Student: A tyrosine on a strand of arsenate reductase from Donghicola stands out in the site we are studying. That protein is the target, and the binder is a nanobody, numbered sequentially rather than by an antibody scheme.

The target is: MNILVLCAGNDARSILLESILNDLSPQRMTAYSAGPAPAESVPPAVLSLLEAQDQATADLEPKSWDAFTGVDAVPVDMVISLCDLSAYKAPKWPAGTPRGVWLTPDPVTEEAPLDQVYEILLRRAKAFLKHSFEIMDEGEANAALKRIGKL

The starting binder is: QVQLQESGGGLVQAGSSLRLACAATGSTSSINSVGWYRQAPGKQRGMVAIIYSDGLPLYADSVKGRFTISRDNAKNTVYLQMNSLKPEDTATYYCHARGQPIRGLPRNPGEYWGQGTQVTVSS

The two are predicted to dock like this:
């Protein structure tokens, strides 16, 4: 199951959740991250935190969400946004694609501690992996994503 | 490229069993998951069962405890054992495979469908 995690800069929150999901479920889930306004690079502090958790960092880079459009792009089975993206014109994801909004404290603009942001995302990722999203319809998946987003 | 061929469909009475097979040929070493989907007339195609390359199975609630998905890696074949069949299991059954996605590379790893095999369960 291919999961697209979004935040505006794709440099902190979405990078953390991409890494966490890929670490916890390497065969069942493949997470990617992207944003409408990708940063130039992932901050060293984000990479250092993930390395301290024994997670691979070599594949982590900011990406435009446009990389997930077109016939050669990886199929997107689910979209999870970690911030308010209403100011941007999102790509049209396939009809019936489940959507979650997991608003998460911003470690850059709100100076939220990265370790606290990591623990929020880890808690949500663990709850996510307890669900069989592969067999859910869109309505069931959206309801489950909404419940997880309150953690 | 991967090619999928389903077999083992047919007409049976309620309570009977069938075993579907999905034989894969071509670049099969790149496959991460194989699943069975079904579509009844006038219905949307729905997932029945999936098996991952590590052998982890998942089942739709409507078939849990009655159907078993399994893999024979030597034959590049995935089976669906369907027990206690009901008229509502009547559908065309499709084999579906996905290639292994690469972390950090948002390129399509490949997605493949068989032609389908008909299962009809009479009451």
């Amino acid at each position: 199951m291919n999961i697209l995690v979004l935040c505006a800069g794709n440099d902190a929150r979405s990078i953390l959740l991409e890494s966490i999901l890929n670490d916890l479920s390497p065969q069942r889930m493949t997470a990617y991250s992207a944003g409408p306004a990708p940063a130039e690079s992932v901050p060293p502090a984000v990479l250092s935190l993930l390395e301290a958790q024994d997670q691979a960092t070599a594949d982590l880079e900011p990406k435009s969400w446009d990389a997930f459009t077109g016939v050669d792009a990886v199929p997107v089975d689910m979209v999870i946004s970690l911030c308010d993206l209403s100011a941007y014109k999102a790509p049209k994801w396939p009809a019936g694609t489940p959507r979650g909004v997991w608003l998460t404290p911003d470690p850059v603009t709100e100076e939220a501690p990265l370790d606290q942001v990591y623990e929020i995302l880890l808690r949500r990722a663990k709850a996510f992996l307890k669900h069989s999203f592969e067999i859910m319809d869109e309505g069931e998946a959206n309801a489950a994503l909404k419940r997880i987003g309150k953690l | 490229q991967v090619q999928l061929q389903e077999s083992g469909g047919g007409l049976v009475q309620a309570g009977s069993s069938l075993r579907l097979a999905c034989a894969a040929t071509g670049s099969t070493s790149s496959i991460n998951s194989v699943g069975w989907y079904r579509q009844a007339p006038g219905k949307q195609r729905g997932m029945v069962a999936i098996i991952y390359s590590d052998g982890l199975p998942l089942y739709a609630d409507s078939v849990k405890g009655r159907f078993t998905i399994s893999r024979d890696n030597a034959k590049n074949t995935v089976y669906l054992q369907m027990n206690s069949l009901k008229p509502e299991d009547t559908a065309t059954y499709y084999c579906h495979a996905r290639g292994q996605p690469i972390r950090g590379l948002p390129r399509n790893p490949g997605e493949y469908w068989g032609q389908g095999t008909q299962v009809t369960v009479s009451s």

How do they meet?

Tutor: Every structure and outcome here is a prediction, with no measured affinity behind it. The binder's CDR3 runs past that tyrosine, target Y32, and reaches target F68 and the loop from D72 to D77. CDR2 faces target Q27, R28 and E134, while CDR1 also bonds to Q27. We compare each variant with the incumbent, the best design so far.

Student: Is the L58F and P106L variant predicted to bind more weakly than the start, or more strongly?

Tutor: More strongly, by prediction, and it becomes the incumbent. In CDR2, L58 touches only target E134, whereas the phenylalanine ring also covers R28 and S132. In CDR3, L106 keeps proline's contacts with target Y32 and F68 and its backbone hydrogen bond to V74, and adds K63. Broader packing from either mutation may outweigh the losses, which include backbone bonds to target Y32.

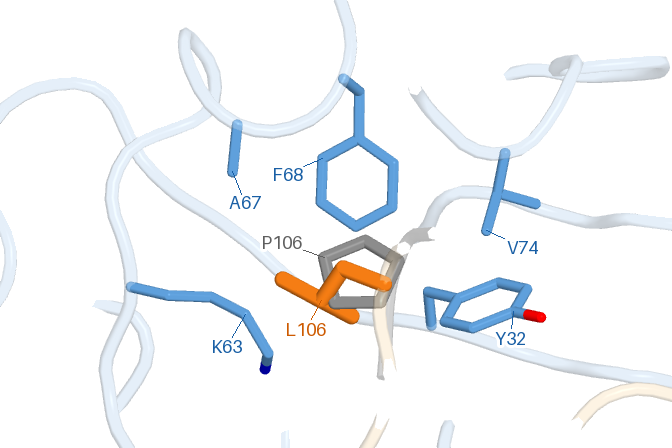
P106L is shown among target Y32, K63, F68 and V74, with the old side chain gray, the new one orange and target residues blue. In every panel, a dashed line is a polar contact in that particular model; some don't hold up in repeat predictions, and the text doesn't count them.

Student: Evaluate how G104R with L106Y affects predicted binding.

Tutor: It probably matches the incumbent, which stays. In CDR3, R104 forms a salt bridge with target D59, which glycine only grazes. Y106 keeps leucine's contacts and adds a hydrogen bond to target E61. Perhaps these polar bonds merely repay the cost of displacing water.

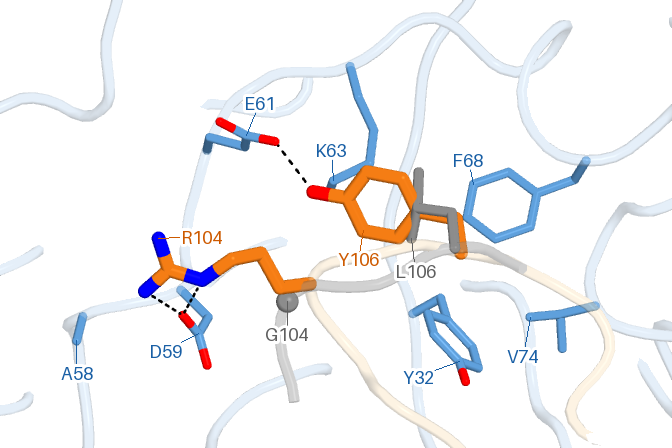
L106Y and G104R are shown with target Y32, D59, E61 and F68.

Student: Would F58N with R98G hurt how the binder sticks?

Tutor: Yes, it's predicted to hurt badly, and no reliable bound arrangement emerges. Asparagine removes the ring lying against target R28, S132 and E134, while glycine removes CDR3's salt bridge to target D77. Either loss could be responsible.

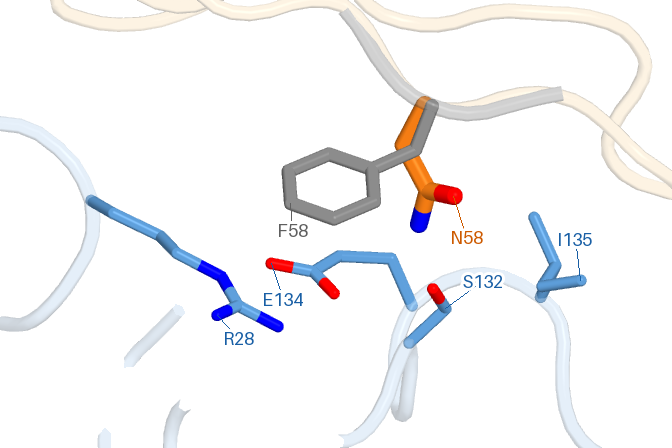
F58N is laid onto the earlier pose beside target R28, S132 and E134.

Student: True or false: F58W with N108F would outperform the incumbent.

Tutor: False, it's expected to underperform by a wide margin, with its placement uncertain. Tryptophan may be too large for the space F58 occupies. Alternatively, phenylalanine may crowd the spot where CDR3's N108 bonds backbone to backbone with target D72 and rests against P75.

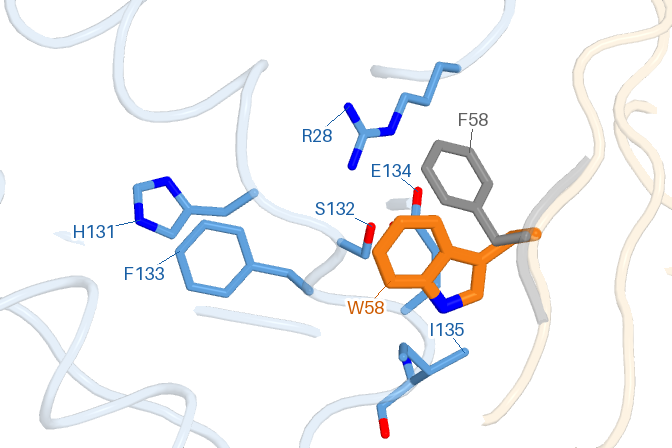
F58W is laid onto the earlier pose near target R28, S132 and E134.

Student: Should G104K with N108T be considered a downgrade?

Tutor: Yes, a predicted downgrade. K104 leans on target D59, and binder R103 gains contacts along the target's strand. T108 still touches target P75 but loses the backbone bond to D72, possibly because a branched side chain favors a different backbone shape.

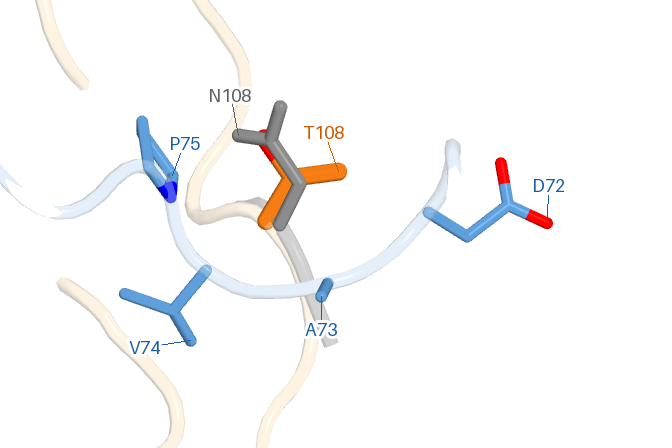
N108T is shown beside target D72, V74 and P75.

Student: Is tighter or looser binding expected after D54A and R103Y?

Tutor: Much looser, by prediction, with no trustworthy pose. In the incumbent, CDR2's D54 lies against target Q27 and CDR3's R103 against target D59. Alanine shortens the first side chain, and tyrosine replaces a flexible cation near an acid with a rigid, neutral ring. The two effects can't be separated.

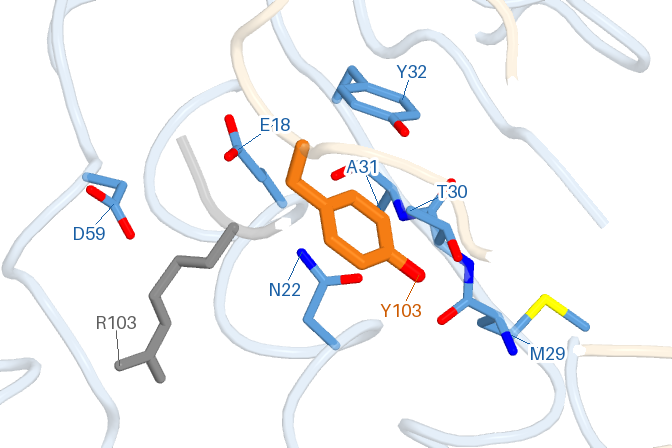
R103Y is laid onto the earlier pose near target N22, Y32 and D59.

Student: Is Y52L with R107G expected to bind more weakly or more strongly?

Tutor: Far more weakly, as modelled, and the complex is left unresolved. CDR2's Y52 rests against target R28 and E134 and hydrogen bonds to the latter, which leucine's side chain cannot do. R107 only skims target D72 and V74, so I suspect the lost tyrosine, though glycine could also loosen CDR3.

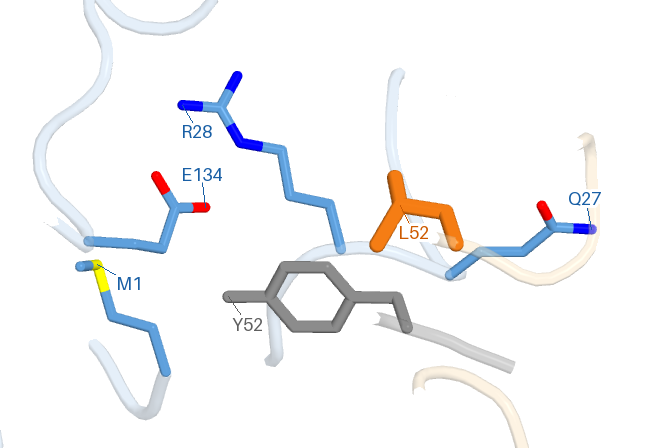
Y52L is shown with target Q27, R28 and E134.

Student: How does Y59F with P101E compare?

Tutor: It probably underperforms the incumbent severely. Binder position 59, in CDR2, just brushes target I135 with either ring. In CDR3, E101 keeps proline's contact with target T30 and adds a hydrogen bond to N2, but binder L106 loses its backbone bond to target V74. The new bond may come at the expense of the loop's fit.

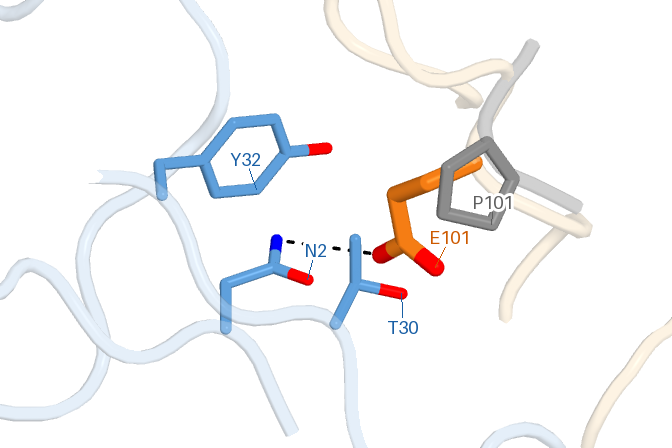
P101E is shown beside target N2, T30 and Y32.

Student: Would Y59I with Q100R hurt?

Tutor: No, it should help, according to the predictions, and this variant becomes the incumbent. Binder position 59 has only a glancing contact with target I135 before and after, as does CDR3 position 100 with target Q27. The contacts don't explain the gain.

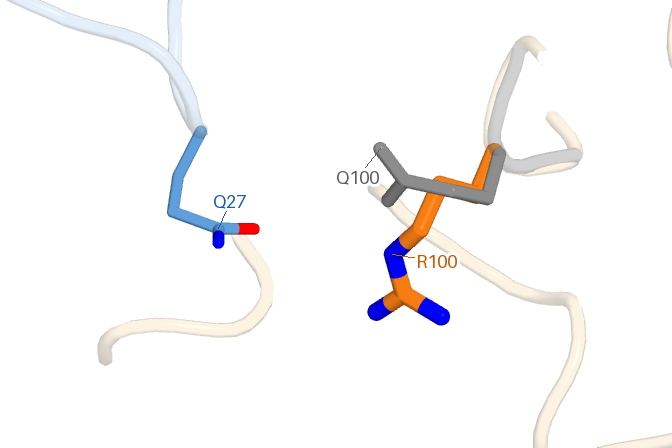
Q100R is shown beside target Q27.

Student: True or false: I59V with N108P would beat the incumbent.

Tutor: False, it's predicted to underperform. V59 remains marginal at target I135. P108 touches target D72 and A73, but proline has no backbone NH to donate, and the bond to D72 disappears. So does the bond from binder L106 to target V74. Losing this backbone pairing plausibly outweighs new contacts from binder R103.

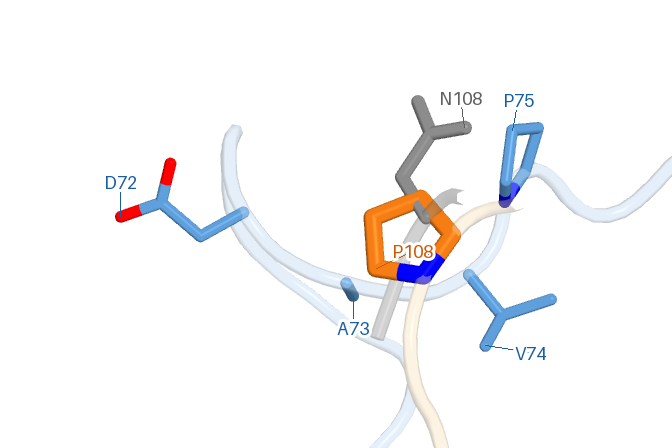
N108P is shown with target D72, A73, V74 and P75.

Student: Is L56W with R103I a downgrade?

Tutor: Yes, a large one in the predictions. CDR2's L56 sits against target R28, whereas tryptophan finds no lasting contact. Isoleucine, shorter than arginine and uncharged, hardly reaches target D59. Both mutations give up contact, so either may contribute.

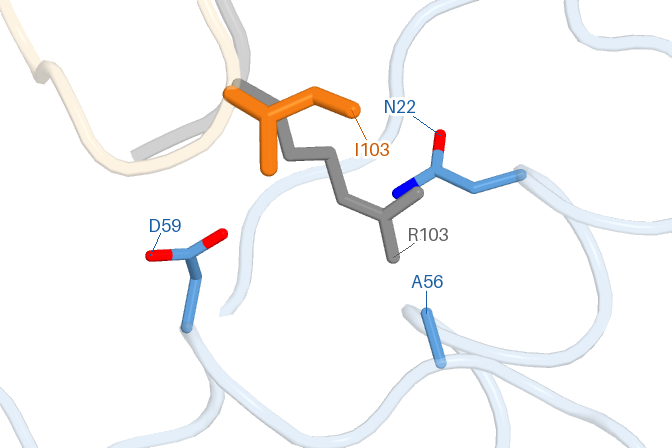
R103I is shown near target N22, A56 and D59.

Student: Tighter or looser, in the predictions, after I59Y and G104R?

Tutor: Neither, really, as modelled, so the incumbent stays. The restored Y59 grazes target I135 just as isoleucine does. R104 settles against target D59, while binder R103 leaves it for a salt bridge with target E18 and contacts with T30 and Y32. This looks like an even exchange.

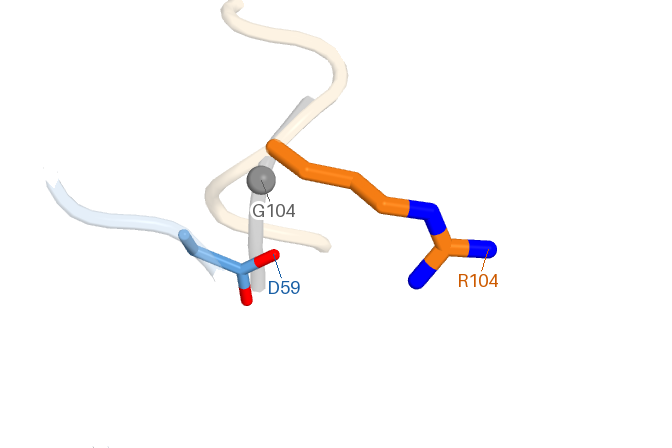
G104R is shown beside target D59.

Student: Is F58E with L106F predicted to bind more weakly or more strongly?

Tutor: Much more weakly, the predictions suggest, with no dependable binding geometry. Glutamate replaces the ring with a negative charge near target E134. F106 must fit where leucine meets target Y32, K63 and F68. Since an earlier variant tolerates tyrosine there, F58E is the likelier cause.

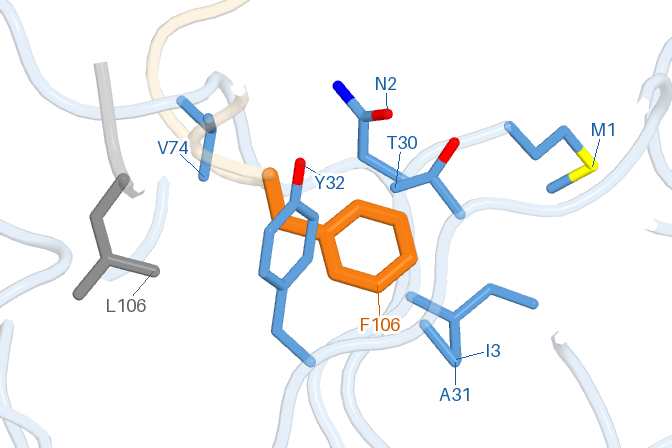
L106F is laid onto the earlier pose near target T30, Y32 and V74.

Student: Evaluate L105S with L106P.

Tutor: It probably matches the incumbent, which we keep. CDR3 position 105 stays at the fringe of target Y32 and V74. P106 trades target Y32 and K63 for A67, but retains F68 and the backbone bond to V74. Binder R103 and N108 also gain contacts. This hints that leucine at 106 is dispensable if the backbone pairing survives.

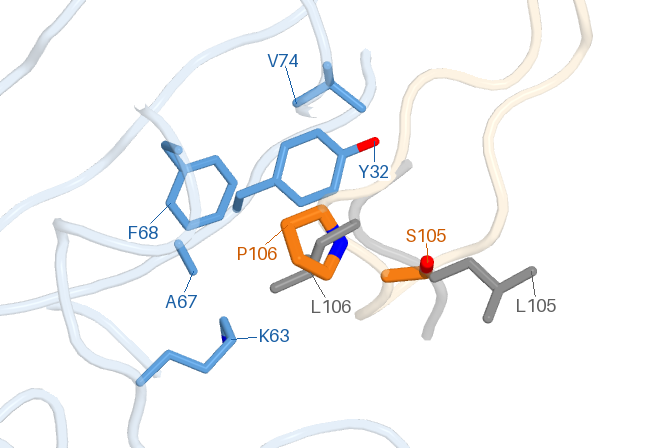
L106P and L105S are shown with target Y32, A67, F68 and V74.

Student: Would F58V with L106D hurt?

Tutor: Yes, it's predicted to hurt greatly. V58 reaches only target E134, giving up R28 and S132. D106 retains only target F68 and loses the backbone bond to V74. A small, charged side chain probably suits this largely hydrophobic patch poorly, though both positions lose coverage.

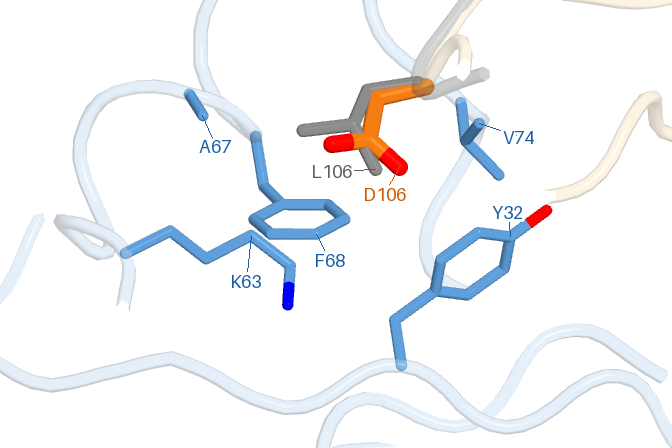
L106D is shown among target Y32, K63, F68 and V74.

Student: True or false: S33P with P101G would outperform the incumbent.

Tutor: True, it's expected to, and it takes over as the incumbent. CDR1 position 33 makes no persistent target contact with either residue. G101 replaces proline's packing against target T30 with a backbone hydrogen bond. Binder I102 regains its backbone bond to target Y32, and binder R103 and N108 bond to the backbones of target N22 and V71, respectively. Glycine's freedom and available NH may let CDR3 settle along the strand, although P33 could help indirectly.

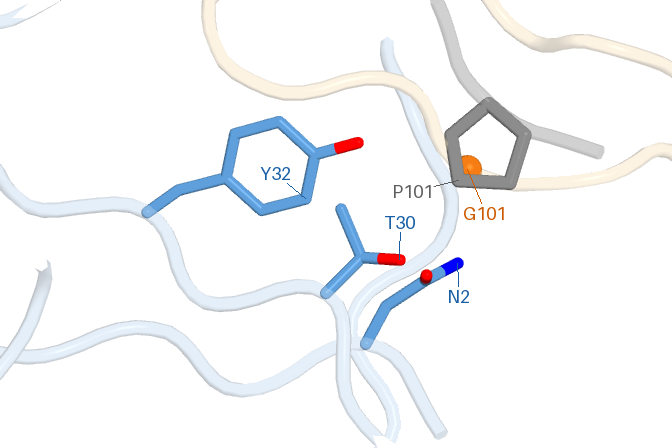
P101G is shown beside target N2, T30 and Y32.

Student: Should L105D with L106P count as a downgrade?

Tutor: Yes, a steep predicted downgrade. The pose moves, and neither position holds on to the target, so L106's hydrophobic contacts and V74 bond are gone. CDR3 also loses its bonds to target Q27, T30 and Y32. P106 is tolerated alongside S105, which casts suspicion on the aspartate, but that comparison involves an earlier incumbent.

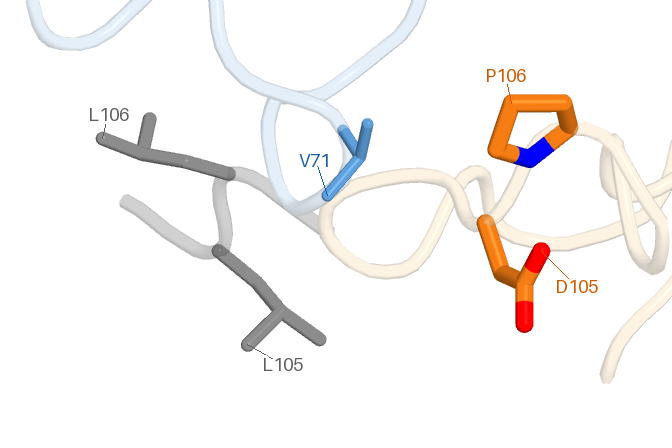
L106P and L105D are shown near target V71, with the old binder laid onto the new pose.

Student: Tighter or looser, as modelled, after N32E and I50M?

Tutor: Far looser, the predictions say. CDR1's N32 hydrogen bonds to the backbone of target Q27, while glutamate merely touches that residue, perhaps because its carboxylate cannot donate a hydrogen bond. CDR2 position 50 contacts target E134 either way. At target R28, binder L56 loses its contact while Y52 gains a backbone bond, so rearrangement there may matter too.

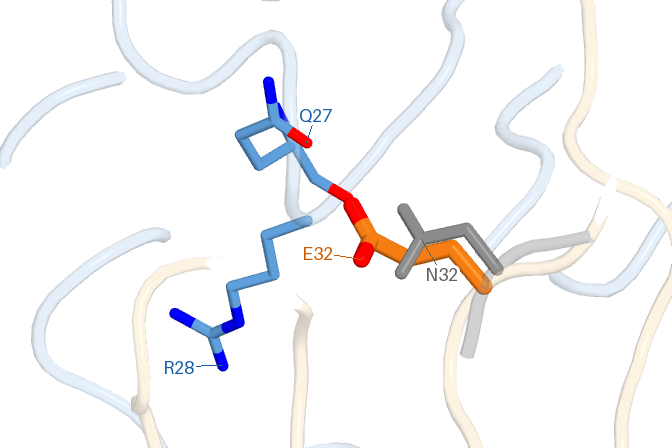
N32E is shown with target Q27 and R28.

Student: Which design is best overall?

Tutor: The one carrying S33P, L58F, Y59I, Q100R, P101G and P106L. It is predicted to bind far better than the start, with a confidently modelled interface.

Its sequence is: QVQLQESGGGLVQAGSSLRLACAATGSTSSINPVGWYRQAPGKQRGMVAIIYSDGLPFIADSVKGRFTISRDNAKNTVYLQMNSLKPEDTATYYCHARGRGIRGLLRNPGEYWGQGTQVTVSS

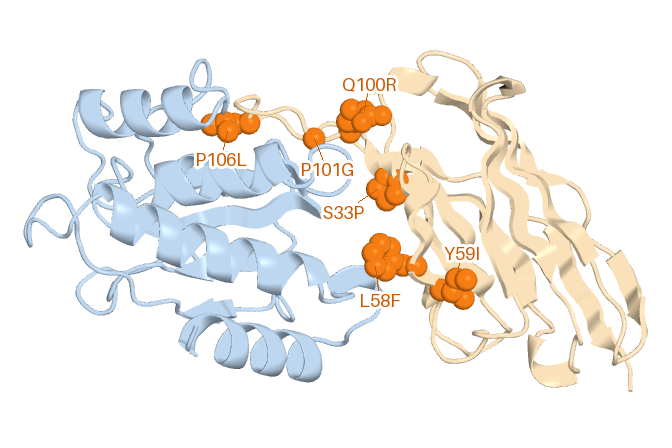
The final complex shows the target in pale blue and the binder in pale orange, with side chains that differ from the start as orange spheres.

Student: What does this target want from a binder?

Tutor: Because the mutations come in pairs, individual preferences are inferences. The predictions favor covering target R28 and E134 with binder Y52, which offers both a ring and a hydroxyl, and F58, supported by aliphatic I50 and L56. They favor polar partners for target Q27, including binder N32, S53 and R100, and keeping binder R98 against target D77.

In CDR3, they favor backbone bonds: binder G101 and I102 to target T30 and Y32, and binder L106 and N108 to target V74 and D72. Position 106 suits a largely nonpolar side chain against target F68, and 103 does best as a long, flexible arginine.

They discourage variants with acids at binder positions 32, 58, 101, 105 or 106, smaller or bulkier replacements for F58, and substitutions at 108 that break the backbone pairing. Extra positive charge toward target D59 brings no predicted gain.